How a nanobody meets the tryptophan site of a PIN domain-containing protein

A single tryptophan stands out at this site: it touches more of the starting binder than any other target residue. The target is a PIN domain-containing protein from Moraxella nonliquefaciens, and the binder is a nanobody. All structures and outcomes here are computed, not measured.

Target sequence: MYLLDTHIVIWLAQEPQKLNERLKALPLNKSIKVYFSTVNLWEVTIKKALGKADFDIDVKLLYQHLIENWYVQLPVLSRHCLLVQNLPLYHKDPFDKLIIAQTMSENFTLITKDTIISQYPNLKLF

Starting nanobody: DVQLQESGGGLVQAGGSLRLSCAASGSTISDYNVGWWRQAPGKEREFVARIFVDGDTELADSVKGRFTISIDSAENTLALQMNRLKPEDTAVYYCFAFDGKGYWGQGTQVTVSS

Predicted complex (target, then binder):
């Protein structure tokens, strides 16, 4: 099972040509679920409100696009939040930390372009 | 490809129930990720409920506890049981199937009067 980071979520909706064809084919395999986090949606909302986004996307349309393309929503649970305290301090961005914690907690494989991620010892990467 | 045909829509009073059905042809419906979307006039189409190929289900928060989604493999149909209907549930309801490509039905009107 896979979890998307926020940049991948945005590229799926707006710039799918930037993504690996293997990644775009994952939802076509009916035995595979590809998740997005509610944190992905929250990060987009916060970064746009602060004027820090390098993307211009309607979060409601992003959500509908993900559901219509059969991505699965992963809500934030207490076990995800609690696991954040055990993570090494490689990332300072709270959104990235929580997404990593969700990935580890659920034993998913993270889909990301972030190279710092390889430093996490128990994190599966796509 | 799969063809989808909705039925069971109509007029019902608030608090009432309806059961929508979606007949699939050309393919076996349980081989698809299938679900229901709805669109009220002047609004964006919105998710209602879905079933994954592995049998897992998801419902929108607005219908959770009131709606139930199911597949009848023998009849090759997808069903939506709608209980305790509200005027806000008034919309055209669409059956949707997904295998990497989306297939929509034509829709069935549900009208909930107060």
């Amino acid at each position: 099972m896979y979890l998307l980071d926020t940049h991948i979520v945005i590229w799926l909706a707006q710039e799918p040509q930037k993504l690996n064809e293997r990644l775009k084919a994952l939802p076509l395999n009916k035995s595979i679920k590809v998740y997005f986090s509610t944190v992905n949606l929250w990060e987009v909302t916060i970064k746009k409100a602060l004027g820090k986004a390098d993307f211009d996307i309607d979060v409601k349309l992003l959500y509908q696009h993900l559901i219509e393309n059969w991505y699965v929503q992963l809500p934030v649970l207490s076990r995800h939040c609690l696991l954040v305290q055990n993570l090494p301090l490689y990332h300072k961005d709270p959104f990235d930390k929580l997404i990593i914690a969700q990935t580890m907690s659920e034993n998913f494989t993270l889909i990301t372009k972030d190279t710092i991620i390889s430093q996490y010892p128990n994190l599966k990467l796509f | 490809d799969v063809q989808l045909q909705e039925s069971g829509g109509g007029l019902v009073q608030a608090g009432g129930s309806l059961r929508l059905s979606c007949a699939a042809s050309g393919s076996t419906i349980s081989d698809y990720n299938v679900g229901w979307w709805r669109q009220a006039p002047g609004k964006e189409r919105e998710f209602v409920a879905r079933i994954f190929v592995d049998g897992d289900t998801e419902l929108a928060d607005s219908v959770k506890g009131r709606f139930t989604i199911s597949i009848d493999s023998a009849e090759n149909t997808l069903a939506l049981q709608m209980n305790r209907l509200k005027p806000e549930d008034t919309a055209v309801y669409y059956c949707f199937a997904f295998d990497g490509k989306g297939y929509w039905g034509q829709g069935t009107q549900v009208t909930v009067s107060s």

Numbering runs sequentially along each chain shown, so it isn't an antibody scheme. The tryptophan is target Trp70. In the starting model, the binder's Asn33, Trp37, Arg50, Phe52, Phe96 and Phe98 all pack against it. Arg50 also hydrogen-bonds to the backbone of target Ile67 and Tyr71, while Asp54 and Asp56 form salt bridges with target Lys33. Each candidate below is compared with the working design, the best one so far.

1. Asp99 sits in CDR3, close to target Leu28 and Lys30. What happens with Asp99Leu, which swaps a charged side chain for a greasy one?
Result: the mutation is expected to hurt binding, and the working design stays as it was. Asp99 made only slight contact with target Leu28 and Lys30, and the model finds no reliable position for Leu99. Losing a negative charge near a lysine may contribute.

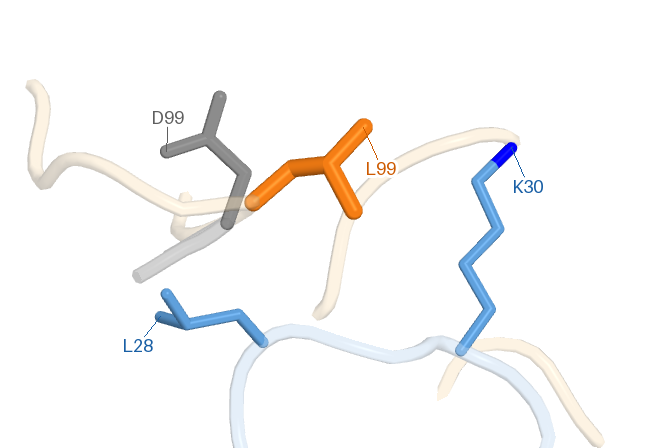
Close-up of Asp99Leu, with the old side chain in gray, the new one in orange, and target Leu28 and Lys30 in blue. Only one of the repeated predictions is pictured each time, with dashes for its possible hydrogen bonds; the description keeps to bonds found in a majority of the models.

2. Now two positions change together: Arg50Asp in CDR2 + Phe96Trp in CDR3. Can the site accept a reversed charge beside a larger aromatic ring?
Result: this candidate is predicted to impair binding severely, so neither mutation is kept. Arg50 had its two backbone hydrogen bonds and packed on target Ile67 and Trp70; Phe96 packed on Trp70. Neither replacement is placed with confidence. Aspartate probably cannot stand in for arginine, being shorter and oppositely charged, but the pair leaves each mutation's share unknown.

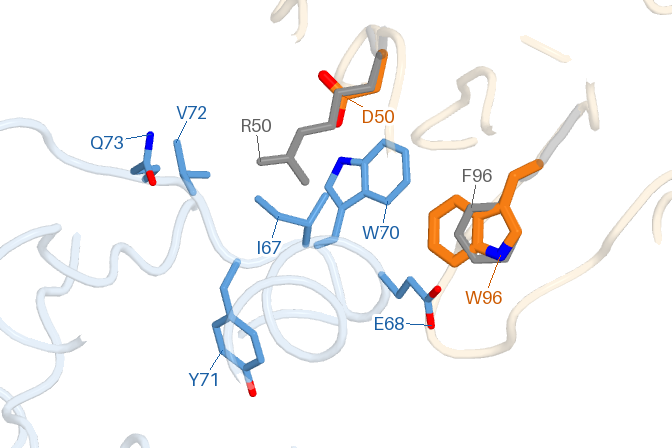
Close-up of Arg50Asp + Phe96Trp, laid onto the earlier design's pose, with target Ile67, Glu68, Trp70, Tyr71, Val72 and Gln73.

3. Asp31 lies in CDR1, where its backbone hydrogen-bonds to target Lys30. Does Asp31Gln, which removes the charge but keeps a polar side chain, matter?
Result: it is expected to enhance affinity, and Gln31 joins the working design. The backbone hydrogen bond to Lys30 is unchanged, and Phe98 no longer packs on target Asn69. These contacts don't explain the gain.

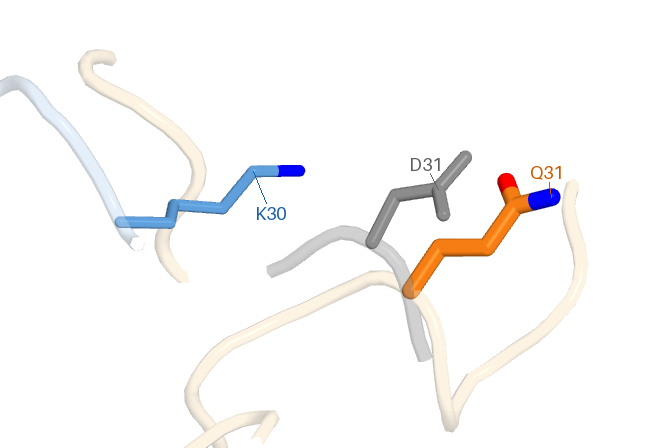
Close-up of Asp31Gln beside target Lys30.

4. Return to Arg50 in CDR2. If positive charge is what counts there, would Arg50Lys do the same job?
Result: the candidate is expected to be a much weaker binder, and Arg50 stays. The arginine's hydrogen bonds to the backbone of Ile67 and Tyr71, and its packing on Ile67 and Trp70, have no dependable replacement in the model. Positive charge alone appears not to be enough.

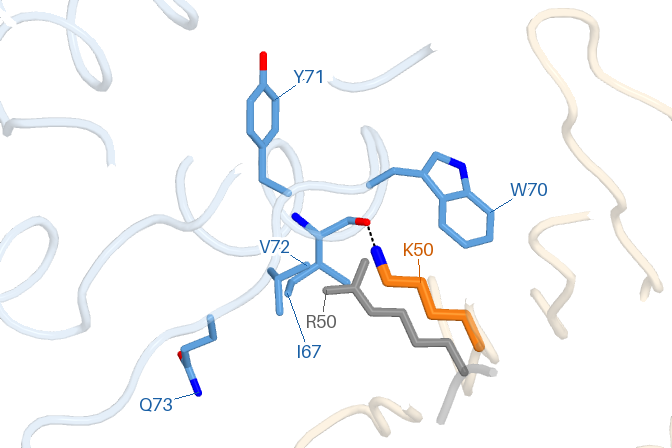
Close-up of Arg50Lys with target Ile67, Trp70, Tyr71, Val72 and Gln73.

5. The next candidate combines Gln31Asp, which restores the original CDR1 residue, + Asp56Glu, which lengthens an acidic side chain in CDR2. Where does that leave binding?
Result: the pair is predicted to diminish binding, and the working design keeps Gln31 and Asp56. Residue 31 still makes its backbone hydrogen bond to Lys30, Glu56 still forms the salt bridge with target Lys33, and Phe98 regains its packing on Asn69. The earlier test of position 31 suggests that restoring aspartate costs something; the effect of Glu56 is not isolated.

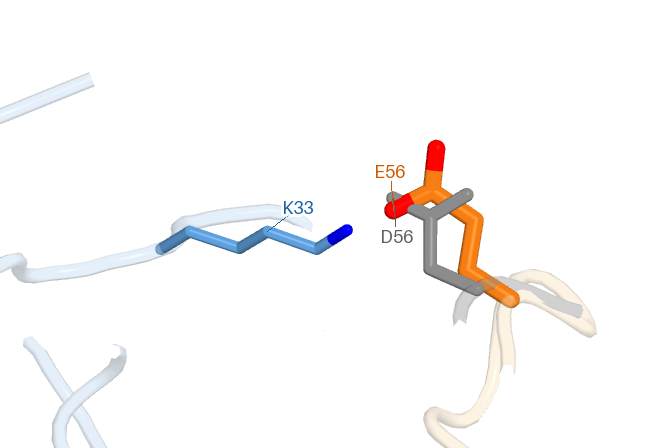
Close-up of Asp56Glu beside target Lys33.

6. Arg50Asn puts a short, uncharged but polar side chain in CDR2. Is polarity what this position needs?
Result: binding is again expected to suffer badly, and the mutation is dropped. Asn50 has no settled position in the model, whereas Arg50 both hydrogen-bonded to the target backbone and packed on Ile67 and Trp70. Asparagine is likely too short to replace that combination.

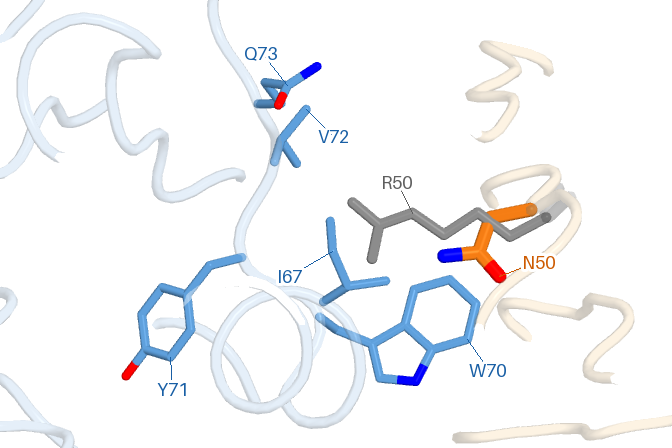
Close-up of Arg50Asn with target Ile67, Trp70, Tyr71, Val72 and Gln73.

7. Two CDR2 residues change here: Phe52Leu + Asp56Met. What if an aromatic ring and an acid both become flexible, greasy side chains?
Result: the candidate is predicted to impair binding by a wide margin, and both original residues remain. Phe52 packed on target Lys33, Trp70 and Val72, and Asp56 held a salt bridge with Lys33. The model gives neither new side chain a trustworthy position. Uncharged methionine cannot form that salt bridge, which may explain part of the loss, though the two effects can't be separated.

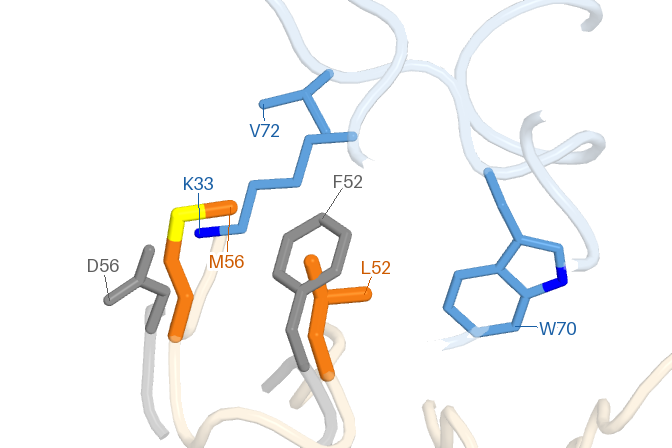
Close-up of Phe52Leu + Asp56Met with target Lys33, Trp70 and Val72.

8. CDR3 position 99 comes up again, this time as Asp99Tyr. Could a large aromatic side chain with a hydroxyl group do well near Leu28 and Lys30?
Result: it is expected to reduce affinity sharply, and Asp99 stays. The aspartate's contacts were slight, and Tyr99 cannot be placed reliably. As with leucine, the negative charge near Lys30 is gone, which may matter.

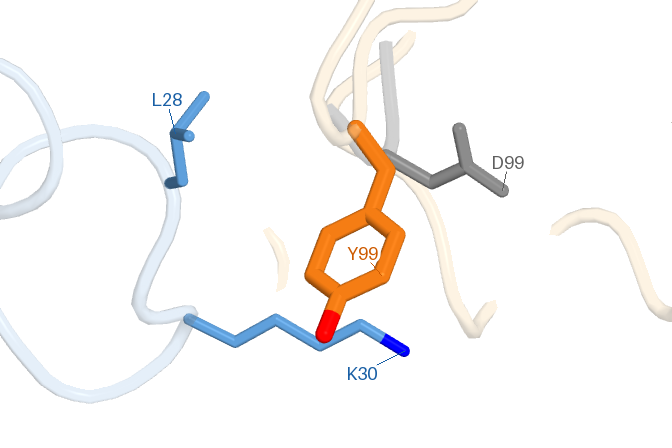
Close-up of Asp99Tyr with target Leu28 and Lys30.

9. Gly100 neighbors Asp99 in CDR3 and has no side chain. What does Gly100Lys, with its long charged one, bring?
Result: predicted binding is essentially unchanged, so the working design keeps Gly100. The model does show new contacts: a backbone-to-backbone hydrogen bond between Lys100 and target Leu28, Phe98 packing on Leu28, and Asp99 packing on and forming a salt bridge with Lys30. Why these additions bring no predicted benefit is not clear from the contacts.

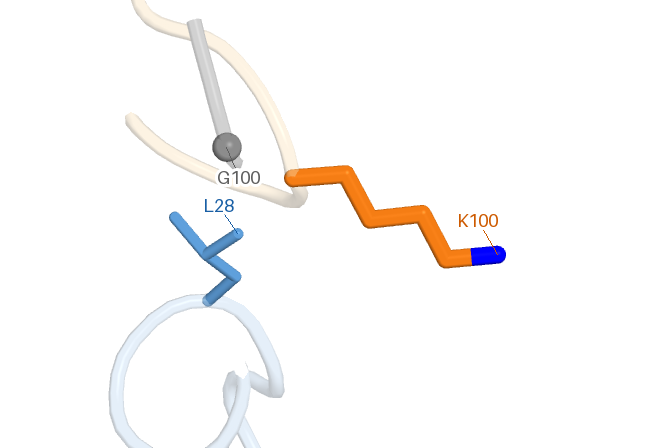
Close-up of Gly100Lys beside target Leu28.

10. Phe98, in CDR3, packs on Trp70. Would Phe98His, still aromatic but smaller and more polar, serve as well?
Result: the mutation is predicted to impair binding heavily, and Phe98 is retained. His98 has no confident placement, so the packing on Trp70 is no longer assured. A less greasy ring may simply suit this tryptophan less well.

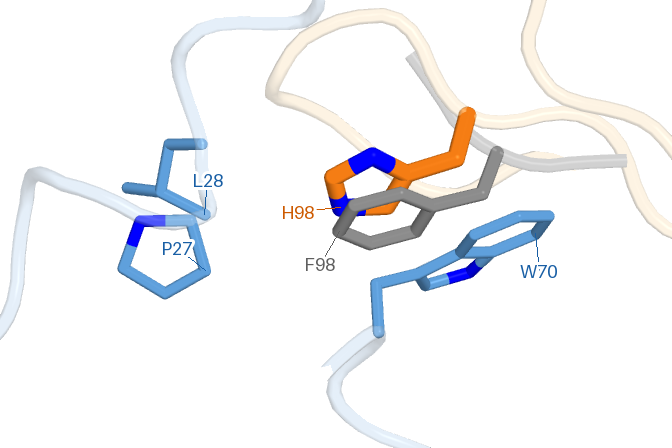
Close-up of Phe98His with target Pro27, Leu28 and Trp70.

11. In CDR1, Asn33 packs on Trp70. What might Asn33Arg do with a longer, positively charged side chain?
Result: it is predicted to boost binding, and Arg33 is carried forward. It still packs on Trp70, adds packing on Lys30, and hydrogen-bonds to the backbone of target Pro27 and Asn29. Greater length probably lets it reach more of the target. Elsewhere, Phe96 and Trp104 now pack on target Glu68, and Phe98 packs on Asn69.

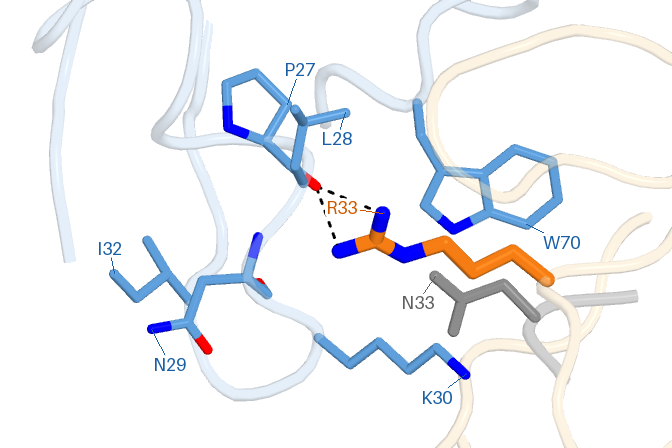
Close-up of Asn33Arg with target Pro27, Leu28, Asn29, Lys30, Ile32 and Trp70.

12. Gly102, late in CDR3, has no steady contact with the target. Does Gly102Ser, which adds a small hydroxyl group, change anything?
Result: the candidate is expected to be a stronger binder, and Ser102 enters the working design. Ser102 hydrogen-bonds to target Glu68, a contact glycine's missing side chain could not offer, and this may account for some of the gain. Ser30 also gains a backbone hydrogen bond to Lys30, while Arg33 now packs on Leu28 and hydrogen-bonds to its backbone.

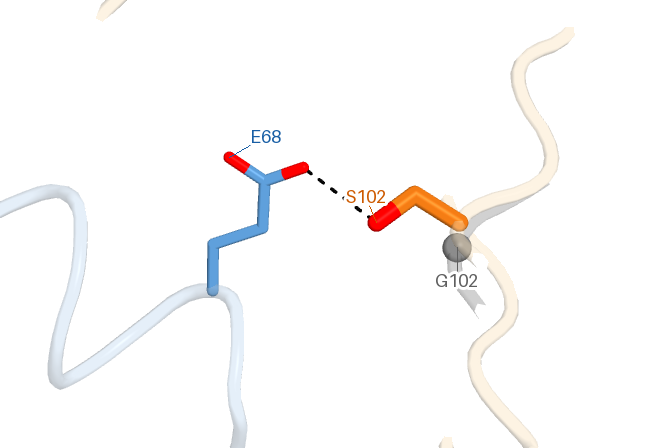
Close-up of Gly102Ser beside target Glu68.

13. Val53, in CDR2, packs on Lys30. How much depends on that contact if Val53Ser makes the side chain smaller and polar?
Result: no real change in binding is predicted, and Val53 stays. Ser53 makes only marginal contact with Lys30, so valine's packing there seems to contribute little.

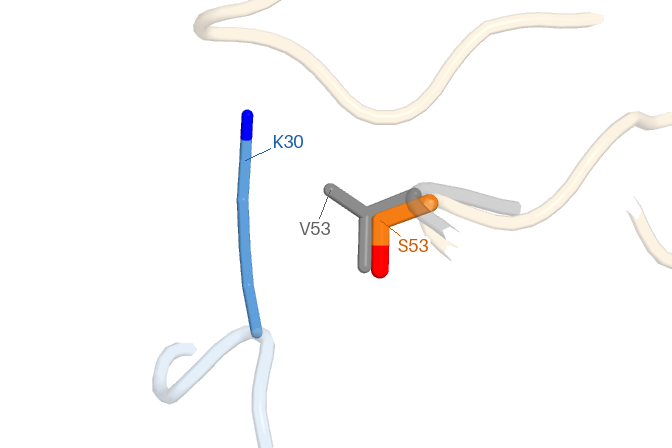
Close-up of Val53Ser beside target Lys30.

14. Arg50Leu keeps some bulk in CDR2 but removes both charge and hydrogen-bonding ability. Is greasy packing enough at this position?
Result: it is expected to hurt binding greatly, and the arginine remains. Leu50 is not confidently placed against Ile67 or Trp70, and its side chain cannot make Arg50's hydrogen bonds to the backbone of Ile67 and Tyr71. That inability is a likely cause.

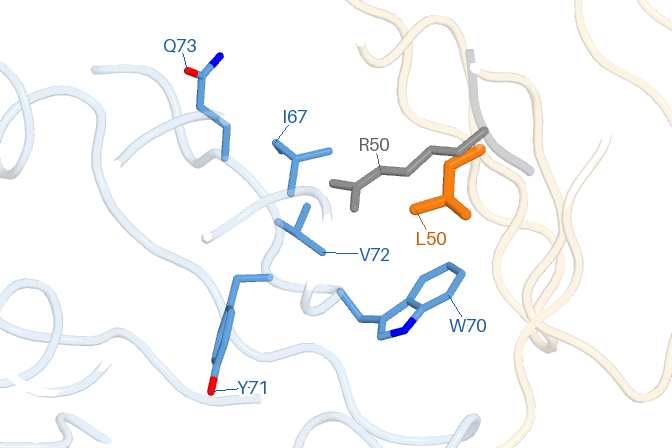
Close-up of Arg50Leu with target Ile67, Trp70, Tyr71, Val72 and Gln73.

15. Two aromatic residues are replaced at once: Phe52Ile in CDR2 + Phe96Lys in CDR3. What becomes of a site built around Trp70 when both rings go?
Result: the pair is predicted to improve binding, and both mutations are adopted. Phe52 packed on Trp70 and Val72; Ile52 packs on Lys33 and Val72. Phe96 packed on Glu68 and Trp70; Lys96 keeps the Trp70 packing and hydrogen-bonds to the backbone of Glu68, which phenylalanine's side chain could not do. That may help, but neither mutation was tested alone. Backbone hydrogen bonds also appear from Tyr32 to Lys30 and from Ile51 to Trp70, and Trp37 packs on Trp70, while Gln31 loses its bond to Lys30 and Arg33 its contacts with Leu28.

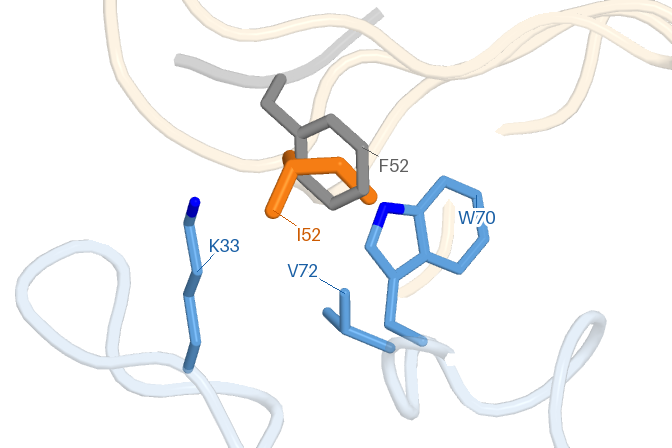
Close-up of Phe52Ile with target Lys33, Trp70 and Val72.

16. One more question for CDR2: can Arg50Ser, small and polar, work in this changed setting?
Result: the mutation is expected to reduce affinity, and Arg50 is kept. Ser50 still packs on Trp70 but loses the packing on Ile67 and the hydrogen bonds to the backbone of Ile67 and Tyr71. Val53 gains packing on target Lys30 and Ser31, which evidently does not make up the predicted loss.

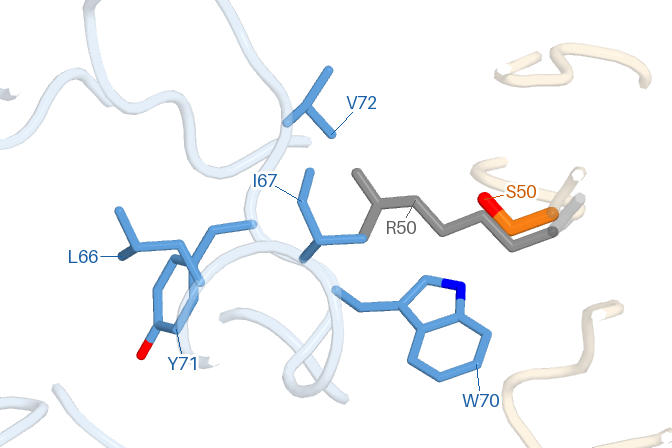
Close-up of Arg50Ser with target Leu66, Ile67, Trp70, Tyr71 and Val72.

The best design overall carries Asp31Gln, Asn33Arg, Phe52Ile, Phe96Lys and Gly102Ser, and is predicted to bind far better than the starting nanobody.

Final nanobody: DVQLQESGGGLVQAGGSLRLSCAASGSTISQYRVGWWRQAPGKEREFVARIIVDGDTELADSVKGRFTISIDSAENTLALQMNRLKPEDTAVYYCKAFDGKSYWGQGTQVTVSS

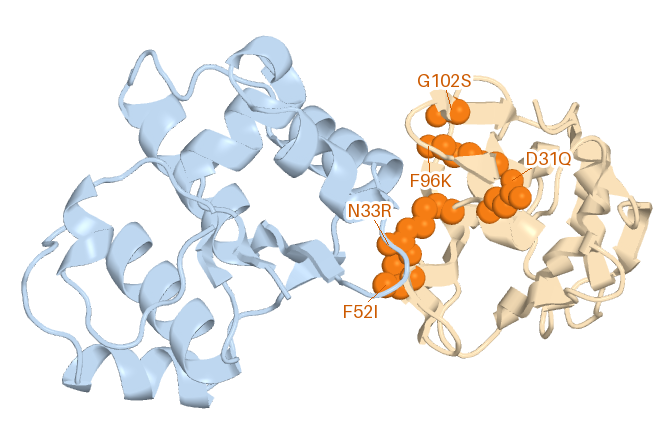
The whole final complex, with the target in pale blue, the binder in pale orange, and the side chains that differ from the start as orange spheres.

What this target wants from a binder

The predictions favor arginine at position 50 above all. Lysine, asparagine, leucine and serine each do worse there, and aspartate fails as part of a pair. The pattern fits a need for backbone hydrogen bonds to Ile67 and Tyr71 together with packing on Ile67 and Trp70.

Around Trp70, they favor phenylalanine at 98 over histidine, and a long arginine at 33 that also reaches the nearby backbone. Isoleucine at 52 with lysine at 96 is favored as a pair, with the credit unresolved.

Near the target's lysines, an acid at 56 can pair with Lys33, though changes there were tested only alongside others. Aspartate is favored over leucine or tyrosine at 99. Negative charge is not helpful everywhere, however: glutamine is preferred to aspartate at 31, for reasons the contacts don't show.

Serine is favored over glycine at 102, but its hydrogen bond to Glu68 is absent from the final predicted interface, so its role remains uncertain. Positions 53 and 100 tolerated the one change tried at each. The clearest things to avoid are replacing Arg50, making Phe98 more polar, and putting leucine or tyrosine at 99.